# Reshaping a nanobody against riboflavin kinase

Target, riboflavin kinase from a Bacteroidales bacterium: MERISPGPINFLFIFTVAAPKGRPEEIMEKTTENQVYAGARLLAESGAVREAGRLLGHAVFVEGLVVEGNHIGRTLGYPTANLRLAGHEQIIPAQGVYVGMVKVGGHWYESMVNIGIRPTLDLEHVTIEAHLFDFNEDIYGEPISIHFLDRIRDEMRFPSLGALKDQLQKDRSESLQRLRAFNLQPKAAEEIIFLKKEGN

Starting nanobody: QVQLVESGGGLVQAGGSLRLSCGASGTTISNYDFGWYRQASGKQRELVASIYRDGSTHYADSVKGRFTISRDNAKNTVYLQMNSLKPEDTAVYYCKALYNVPWNSMSYWGQGTQVTVSS

Structure prediction before any mutation:
Amino acid sequence: MERISPGPINFLFIFTVAAPKGRPEEIMEKTTENQVYAGARLLAESGAVREAGRLLGHAVFVEGLVVEGNHIGRTLGYPTANLRLAGHEQIIPAQGVYVGMVKVGGHWYESMVNIGIRPTLDLEHVTIEAHLFDFNEDIYGEPISIHFLDRIRDEMRFPSLGALKDQLQKDRSESLQRLRAFNLQPKAAEEIIFLKKEGN
Amino acid sequence: QVQLVESGGGLVQAGGSLRLSCGASGTTISNYDFGWYRQASGKQRELVASIYRDGSTHYADSVKGRFTISRDNAKNTVYLQMNSLKPEDTAVYYCKALYNVPWNSMSYWGQGTQVTVSS
Repeated sequence: MERISPGPINFLFIFTVAAPKGRPEEIMEKTTENQVYAGARLLAESGAVREAGRLLGHAVFVEGLVVEGNHIGRTLGYPTANLRLAGHEQIIPAQGVYVGMVKVGGHWYESMVNIGIRPTLDLEHVTIEAHLFDFNEDIYGEPISIHFLDRIRDEMRFPSLGALKDQLQKDRSESLQRLRAFNLQPKAAEEIIFLKKEGN
Repeated sequence: QVQLVESGGGLVQAGGSLRLSCGASGTTISNYDFGWYRQASGKQRELVASIYRDGSTHYADSVKGRFTISRDNAKNTVYLQMNSLKPEDTAVYYCKALYNVPWNSMSYWGQGTQVTVSS
């Protein structure tokens, strides 16, 4: 399956006054690619990133820059990298916690990722926070891409830091278990190709 | 567990000043962002001043130049200095603390303190 980037807005609905008559197979081919991309977008936006990846032939991913991390995460044992999305349109999966792979500094890391909504004092905004397993480097300001493999759970509210830490430990265990079910191969440094093991 | 208690409200004549305090207990405030909000009778609650953990501040246009937000982490308190008060500043004033942690956010409101500005 060919990769389809979220591009400029008008691909499916461009109308011209004297629309050229393209060859039928070229029009059908573009329509099929657009339908696959639209299907993958709907799946990812519902949280079904694994299914979206099957349609795309590669993991759903987002890219951008690492911005200020959460300092309290370090004291919990779960430092995070916060992603500021690059300026182009990207498929953003539903809110939730995911297992994934992160590329930063030319290397791939196993990770768990939260997509959530964080209030500011006057607004709410989407946040994408990654915890890279077995990783302890300062990557503020570096380019980063986050590749979503599977959805672990919905977001939860926690009444205390202790409850949060307990859940993060469970999420890590679940993430590592799910990662063992994947046979992953990076493609062209920018994509991860899903090679599923039996029963996935 | 975390509690915010506002104080310093009251009745004041137009042109006067008040200083509001937001005292925190159950945590230290160094990692929190704070906002002062107000709600006049029959109106929606609005943000009037904010102070972030890095010390940066923002003010609503209606109070800019008259109100000053500050924080004293050692006293675990956030302040709103209100000068040149006008009758339209009459409202219940609320303190809000915002604390973002991995995979979560926590926010807390105080009970509010009444400010009444007479003409």

The binder's CDR3 reaches into a pocket lined by target Thr80, Val97, Met112, Val113, Asn114 and Leu168, with Ile72, Phe158 and Leu161 nearby. CDR1, CDR2 and framework residues surround a second patch, target Leu121. Numbering is sequential along each chain rather than following an antibody scheme.

All structures and binding changes here are computed predictions, not observations. Each step modifies the parent sequence, the best design so far, and is compared with it.

## 1. S50Y and P102S

In silico, S50Y with P102S should sharply lower affinity. In the parent, binder Ser50 lies against target Leu121, and Pro102 against Asn70, Ile72, Gly73, Leu76 and Thr80. The variant has no reliable pose. Tyrosine may crowd its site, or serine may loosen a loop that proline stiffened.

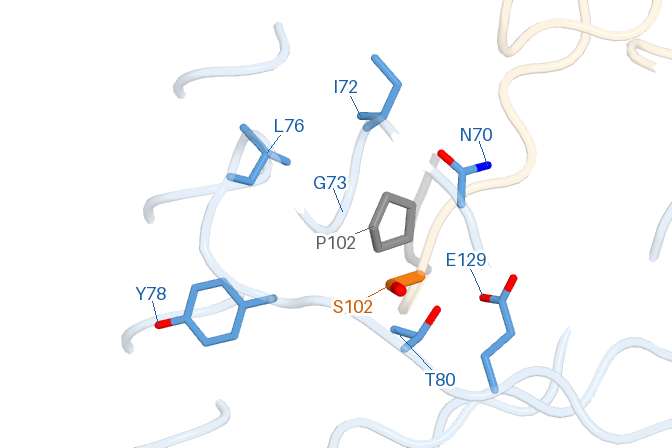
P102S near target Ile72, Leu76 and Thr80, with the old side chain gray, the new one orange and target residues blue. In every panel, a dashed line is a polar contact in that particular model; the description keeps to bonds found in a majority of the models.

## 2. G35V and N104E

For G35V with N104E, the prediction is greatly weakened binding. Binder Gly35 grazes target Leu121, while Asn104 hydrogen-bonds to the Phe158 backbone. No convincing complex emerges, perhaps because glutamate lacks asparagine's hydrogen-bond donor.

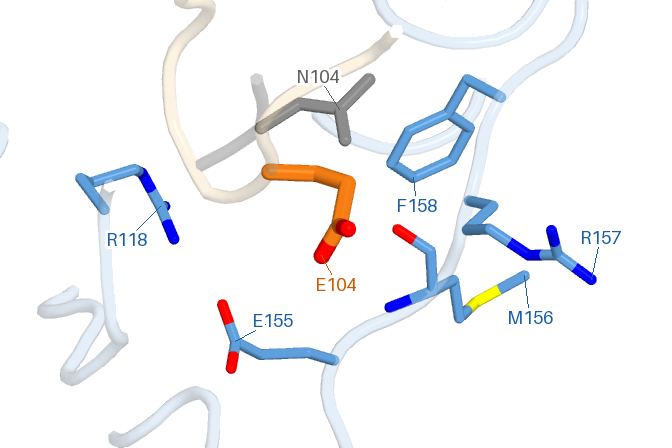
N104E near target Met156, Arg157 and Phe158.

## 3. G35H and N104V

With G35H and N104V, the binder is expected to bind far more loosely. Its placement is again uncertain. Valine's side chain cannot hydrogen-bond, and histidine adds bulk where glycine had none; either could be responsible.

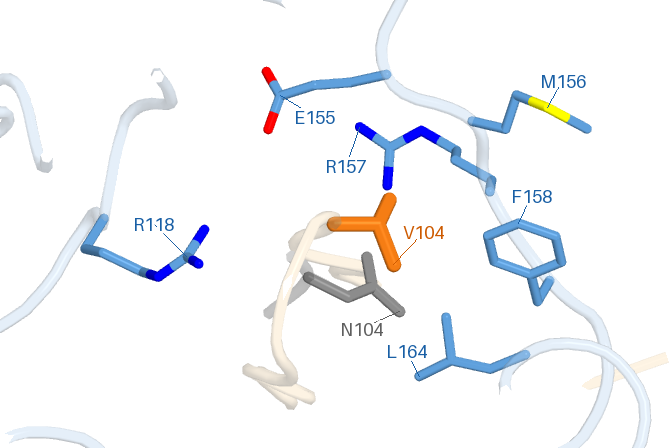
N104V near target Arg157, Phe158 and Leu164.

## 4. N100D and P102W

The N100D, P102W form is predicted to grip less tightly. Binder Asn100 bonds to target Asn70 through its backbone, which aspartate could in principle also do. Tryptophan may disturb the turn made by Pro102, but there is no dependable pose to confirm this.

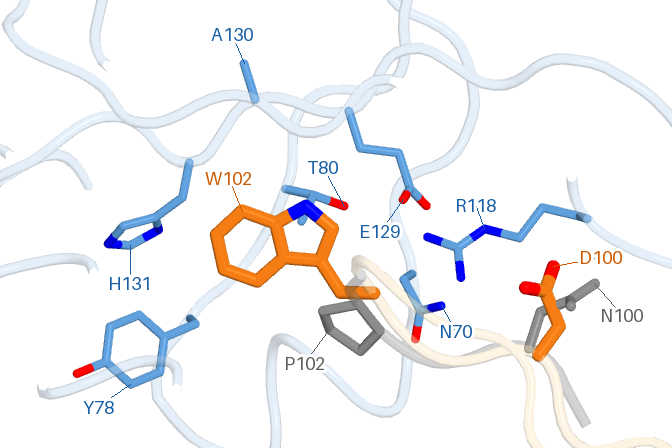
P102W and N100D near target Asn70, Tyr78 and Thr80.

## 5. W103F and M106F

W103F with M106F is predicted to make a much better binder. Binder Phe103 retains tryptophan's pocket contacts, packs against target Glu129 and adds a backbone hydrogen bond to Arg118. Where Met106 only brushed target Phe158, Ser160 and Leu161, Phe106 rests against them.

Binder Asn104 also switches its hydrogen bond from the target's Phe158 backbone to that of Met156. Both rings plausibly suit their largely nonpolar surroundings, though their contributions cannot be separated. This becomes the parent sequence.

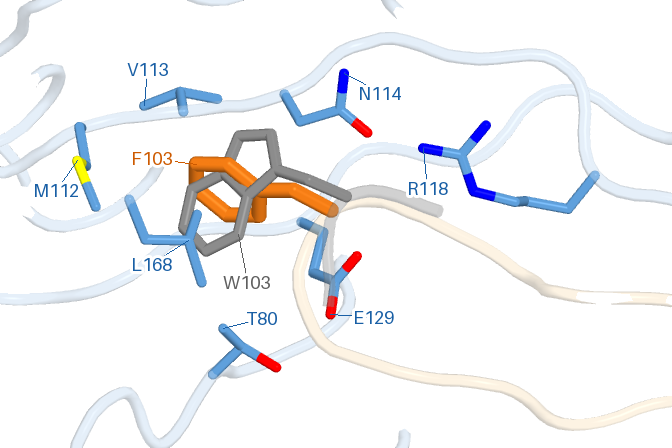
W103F among target Thr80, Met112, Asn114 and Leu168.

## 6. Y99D and F103M

In silico, Y99D with F103M should reduce affinity greatly. Binder Tyr99 lies against target Ile72, an unpromising neighbor for a charge, and flexible methionine may fill the pocket less well than a ring. The model cannot place this variant with confidence.

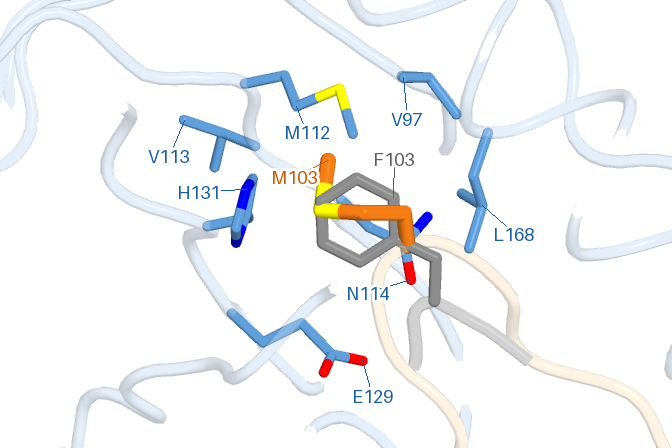
F103M near target Val97, Met112 and Leu168.

## 7. D33G and V101Y

The computed call for D33G with V101Y is much weaker binding. In the parent, binder Asp33 touches target Leu121, and Val101 nestles against Leu161 and Leu164. No reliable pose remains. Glycine removes a contacting side chain, and tyrosine may be too large for valine's niche.

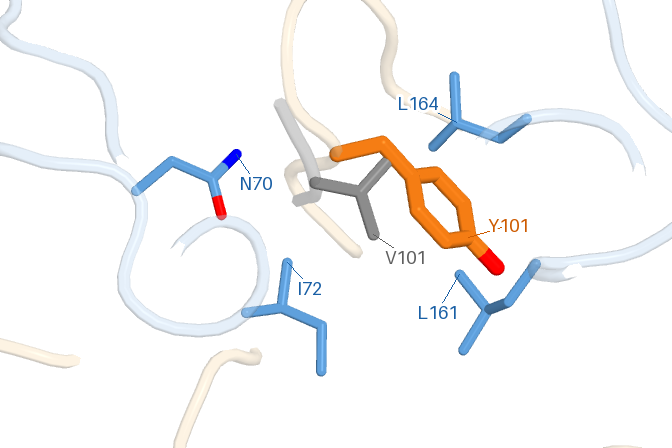
V101Y near target Ile72, Leu161 and Leu164.

## 8. S50N and F106L

With S50N and F106L, the binder is modelled as binding more loosely. Binder Asn50 touches target Leu121 as serine did. Leu106 keeps Leu161 but loses Phe158 and Ser160, suggesting that a broad ring spans this surface better.

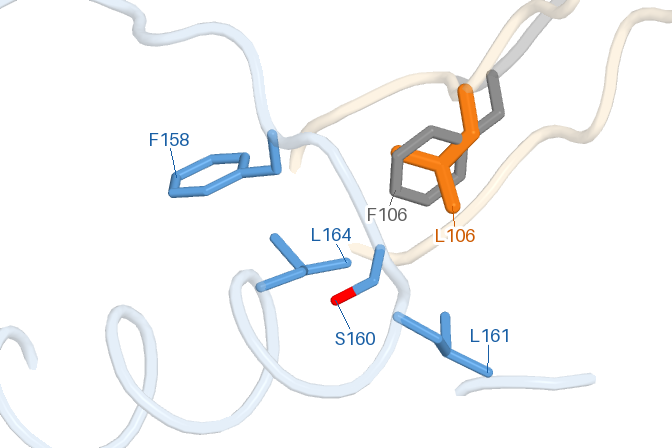
F106L beside target Phe158, Ser160 and Leu161.

## 9. K96M and F103Y

The K96M, F103Y form is expected to hold the target less tightly. Binder position 96 is marginal to the interface with either side chain. Tyr103 gains hydrogen bonds to the target's Met112 and Val113 backbones, but loses the His131 contact and the Arg118 bond. The new bonds may not repay the cost of burying a hydroxyl.

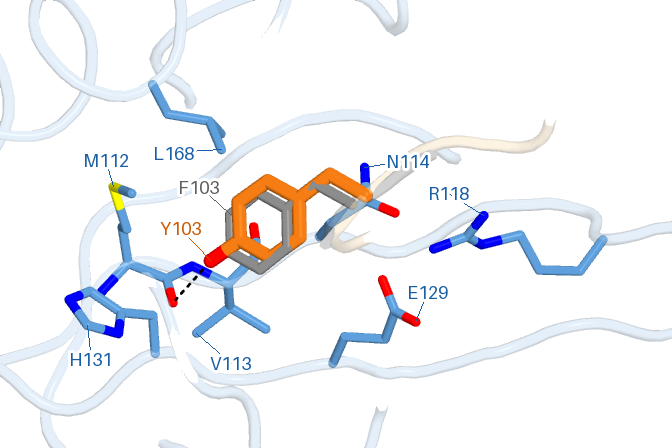
F103Y among target Met112, Val113, Arg118 and His131.

## 10. F34L and G35D

F34L with G35D is predicted to make a far poorer binder. Both binder positions only skim target Leu121 in the parent, and the variant lacks a credible pose. These contacts explain little; the pair may disturb the nanobody's own packing.

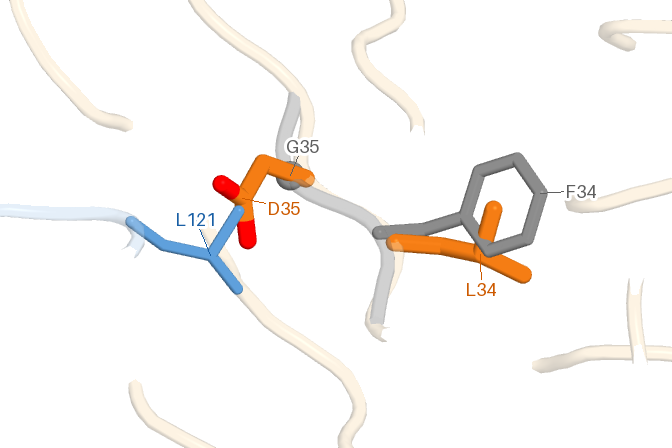
G35D and F34L near target Leu121, with the variant laid onto the parent's pose.

## 11. D33L and F103Q

In silico, D33L with F103Q should cut affinity sharply. Leucine seems a reasonable neighbor for target Leu121, whereas glutamine offers a polar amide to a largely nonpolar pocket. That makes F103Q the likelier cause, although no trustworthy pose is available.

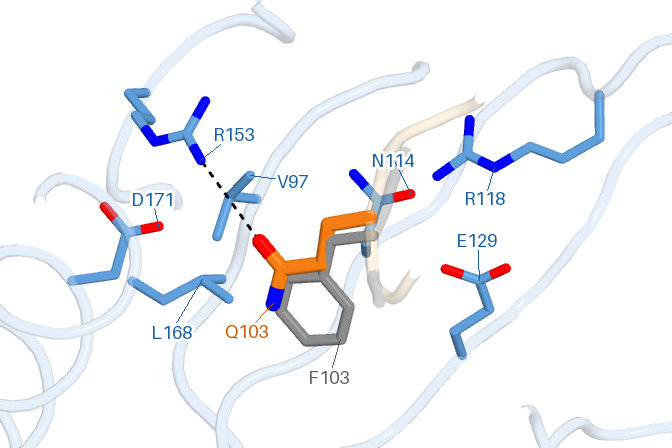
F103Q near target Val97, Asn114 and Leu168.

## 12. S105D and S107Q

For S105D with S107Q, the prediction is improved binding. Binder Ser105 had little contact with target Arg118 and Pro119. Asp105 presses against both and forms salt bridges with Arg118 and Arg157, while Gln107 reaches Pro119 from a position that had no steady contact. Charge pairing probably helps, and both substitutions enter the parent sequence.

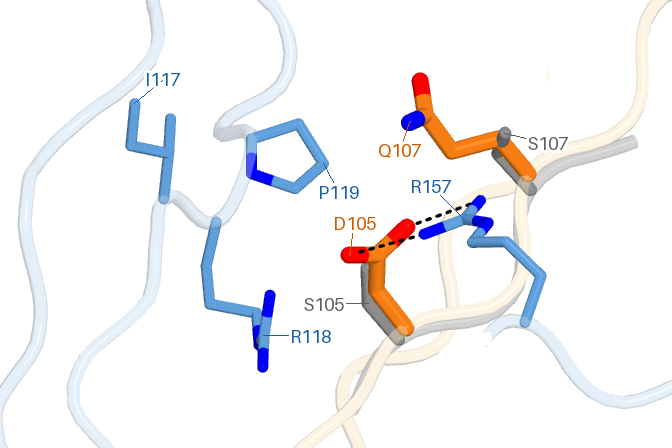
S105D and S107Q beside target Arg118, Pro119 and Arg157.

## 13. L98R and F103A

With L98R and F103A, the binder is expected to bind more loosely. Binder Arg98 hydrogen-bonds to the target's Pro119 backbone but gives up leucine's contact with Leu121. The pose shifts, and Ala103 meets target Leu161 and Leu164 instead of its former partners. New CDR1 hydrogen bonds to target Glu68, Gly69 and His71 apparently fail to compensate.

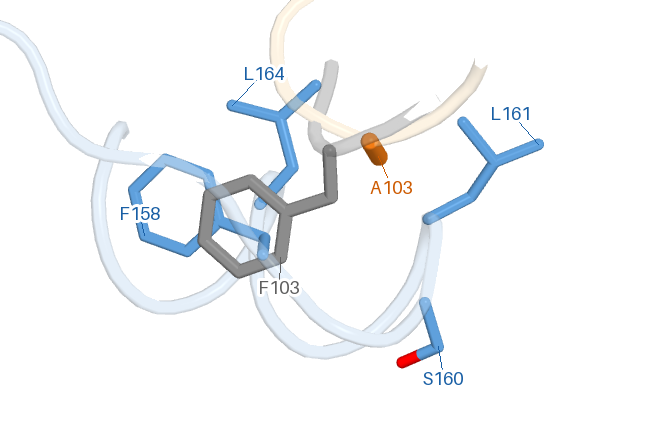
F103A near target Leu161 and Leu164, with the old binder laid onto the new pose.

## 14. D33G and F103G

The D33G, F103G form is predicted to grip far less tightly. Binder Gly33 scarcely reaches target Leu121. Gly103 keeps a backbone hydrogen bond to Glu129 but loses all of the ring's packing, probably a costly vacancy.

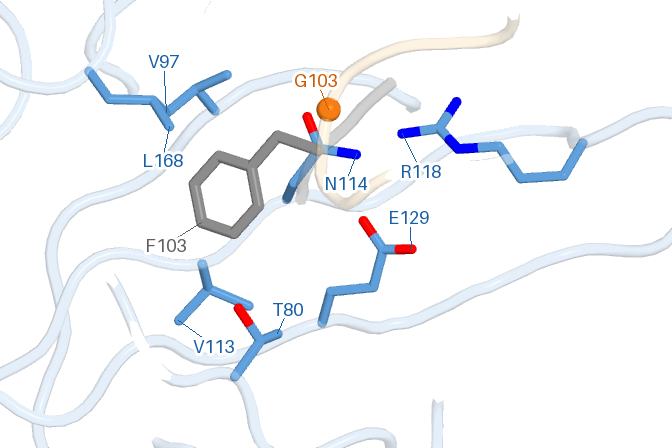
F103G among target Thr80, Val97, Glu129 and Leu168.

## 15. N100P and N104M

N100P with N104M is modelled as a worse binder. Binder Pro100, which has no backbone NH, loses the hydrogen bond to target Asn70. Met104 packs against Arg157, Phe158 and Leu164 but drops the bond to Met156. The added packing seems not to replace these polar links.

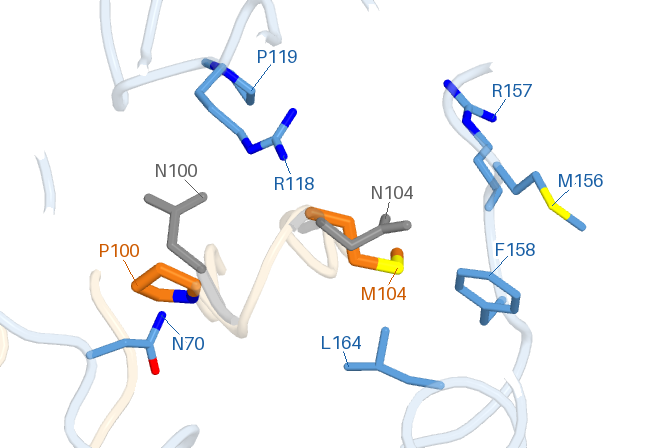
N104M and N100P near target Asn70, Met156 and Phe158.

## 16. R53S and Y99L

In silico, R53S with Y99L should raise affinity. Binder Arg53 only grazed target His71, and Ser53 has no steady partner. Leu99 covers Ile72 and Leu161 as tyrosine did, while binder Asp105 gains a backbone hydrogen bond to target Arg157. Leucine may fit this greasy patch more neatly, though the contacts do not settle the cause. Both substitutions join the parent sequence.

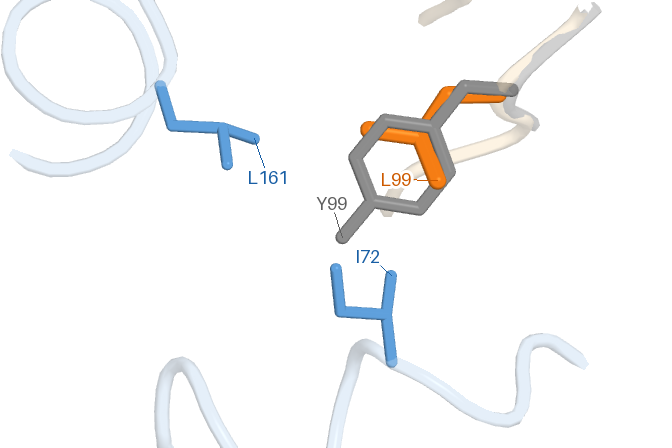
Y99L beside target Ile72 and Leu161.

## 17. G35L and S56G

The computed call for G35L with S56G is weaker binding. Binder position 56 has no steady target contact before or after. Leu35 now packs against target Leu121, as does binder His58, but binder Asp33 and Leu98 lose that contact. The larger side chain may simply displace existing partners.

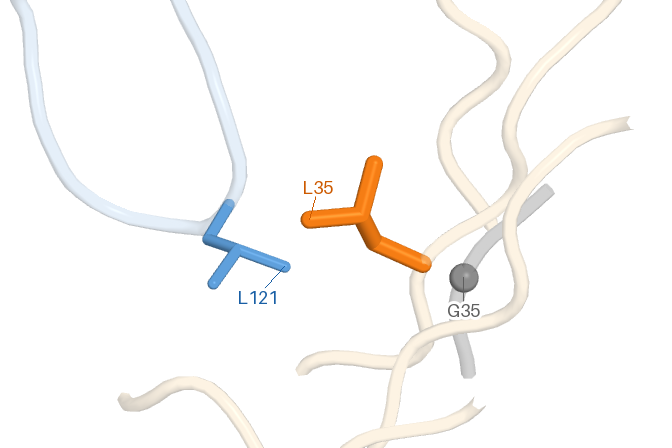
G35L beside target Leu121.

## What this target wants

The best design comes from step 16. It carries R53S, Y99L, W103F, S105D, M106F and S107Q, and is predicted to bind much better than the starting nanobody, with a confidently modelled interface.

Final sequence: QVQLVESGGGLVQAGGSLRLSCGASGTTISNYDFGWYRQASGKQRELVASIYSDGSTHYADSVKGRFTISRDNAKNTVYLQMNSLKPEDTAVYYCKALLNVPFNDFQYWGQGTQVTVSS

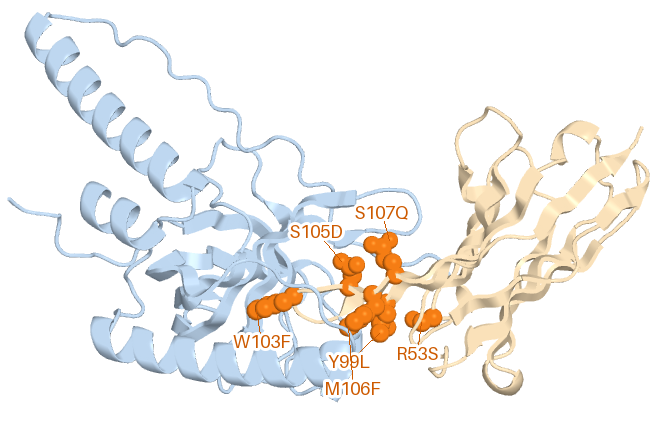
The final complex, with the target pale blue, the binder pale orange and side chains that differ from the start as orange spheres.

Because substitutions came in pairs, preferences at single positions are inferences. The predictions favor a CDR3 anchored by Phe103 in the pocket, with Phe106 across target Phe158, Ser160 and Leu161. They favor compact nonpolar side chains at binder Leu99 and Val101 against target Ile72 and Leu161, with Pro102 shaping the loop.

Around this core, they favor hydrogen bonds from binder Asn100 and Asn104, a negative charge at 105 for target Arg118 and Arg157, and Gln107 against Pro119. Target Leu121 appears well served by binder Asp33, Tyr37, Leu47, Tyr52 and Leu98.

The predictions discourage small, flexible or polar replacements for Phe103, including tyrosine. Every variant that enlarges binder Gly35 or replaces Asp33, Pro102 or Asn104 is also predicted to bind worse, even those that gain contacts.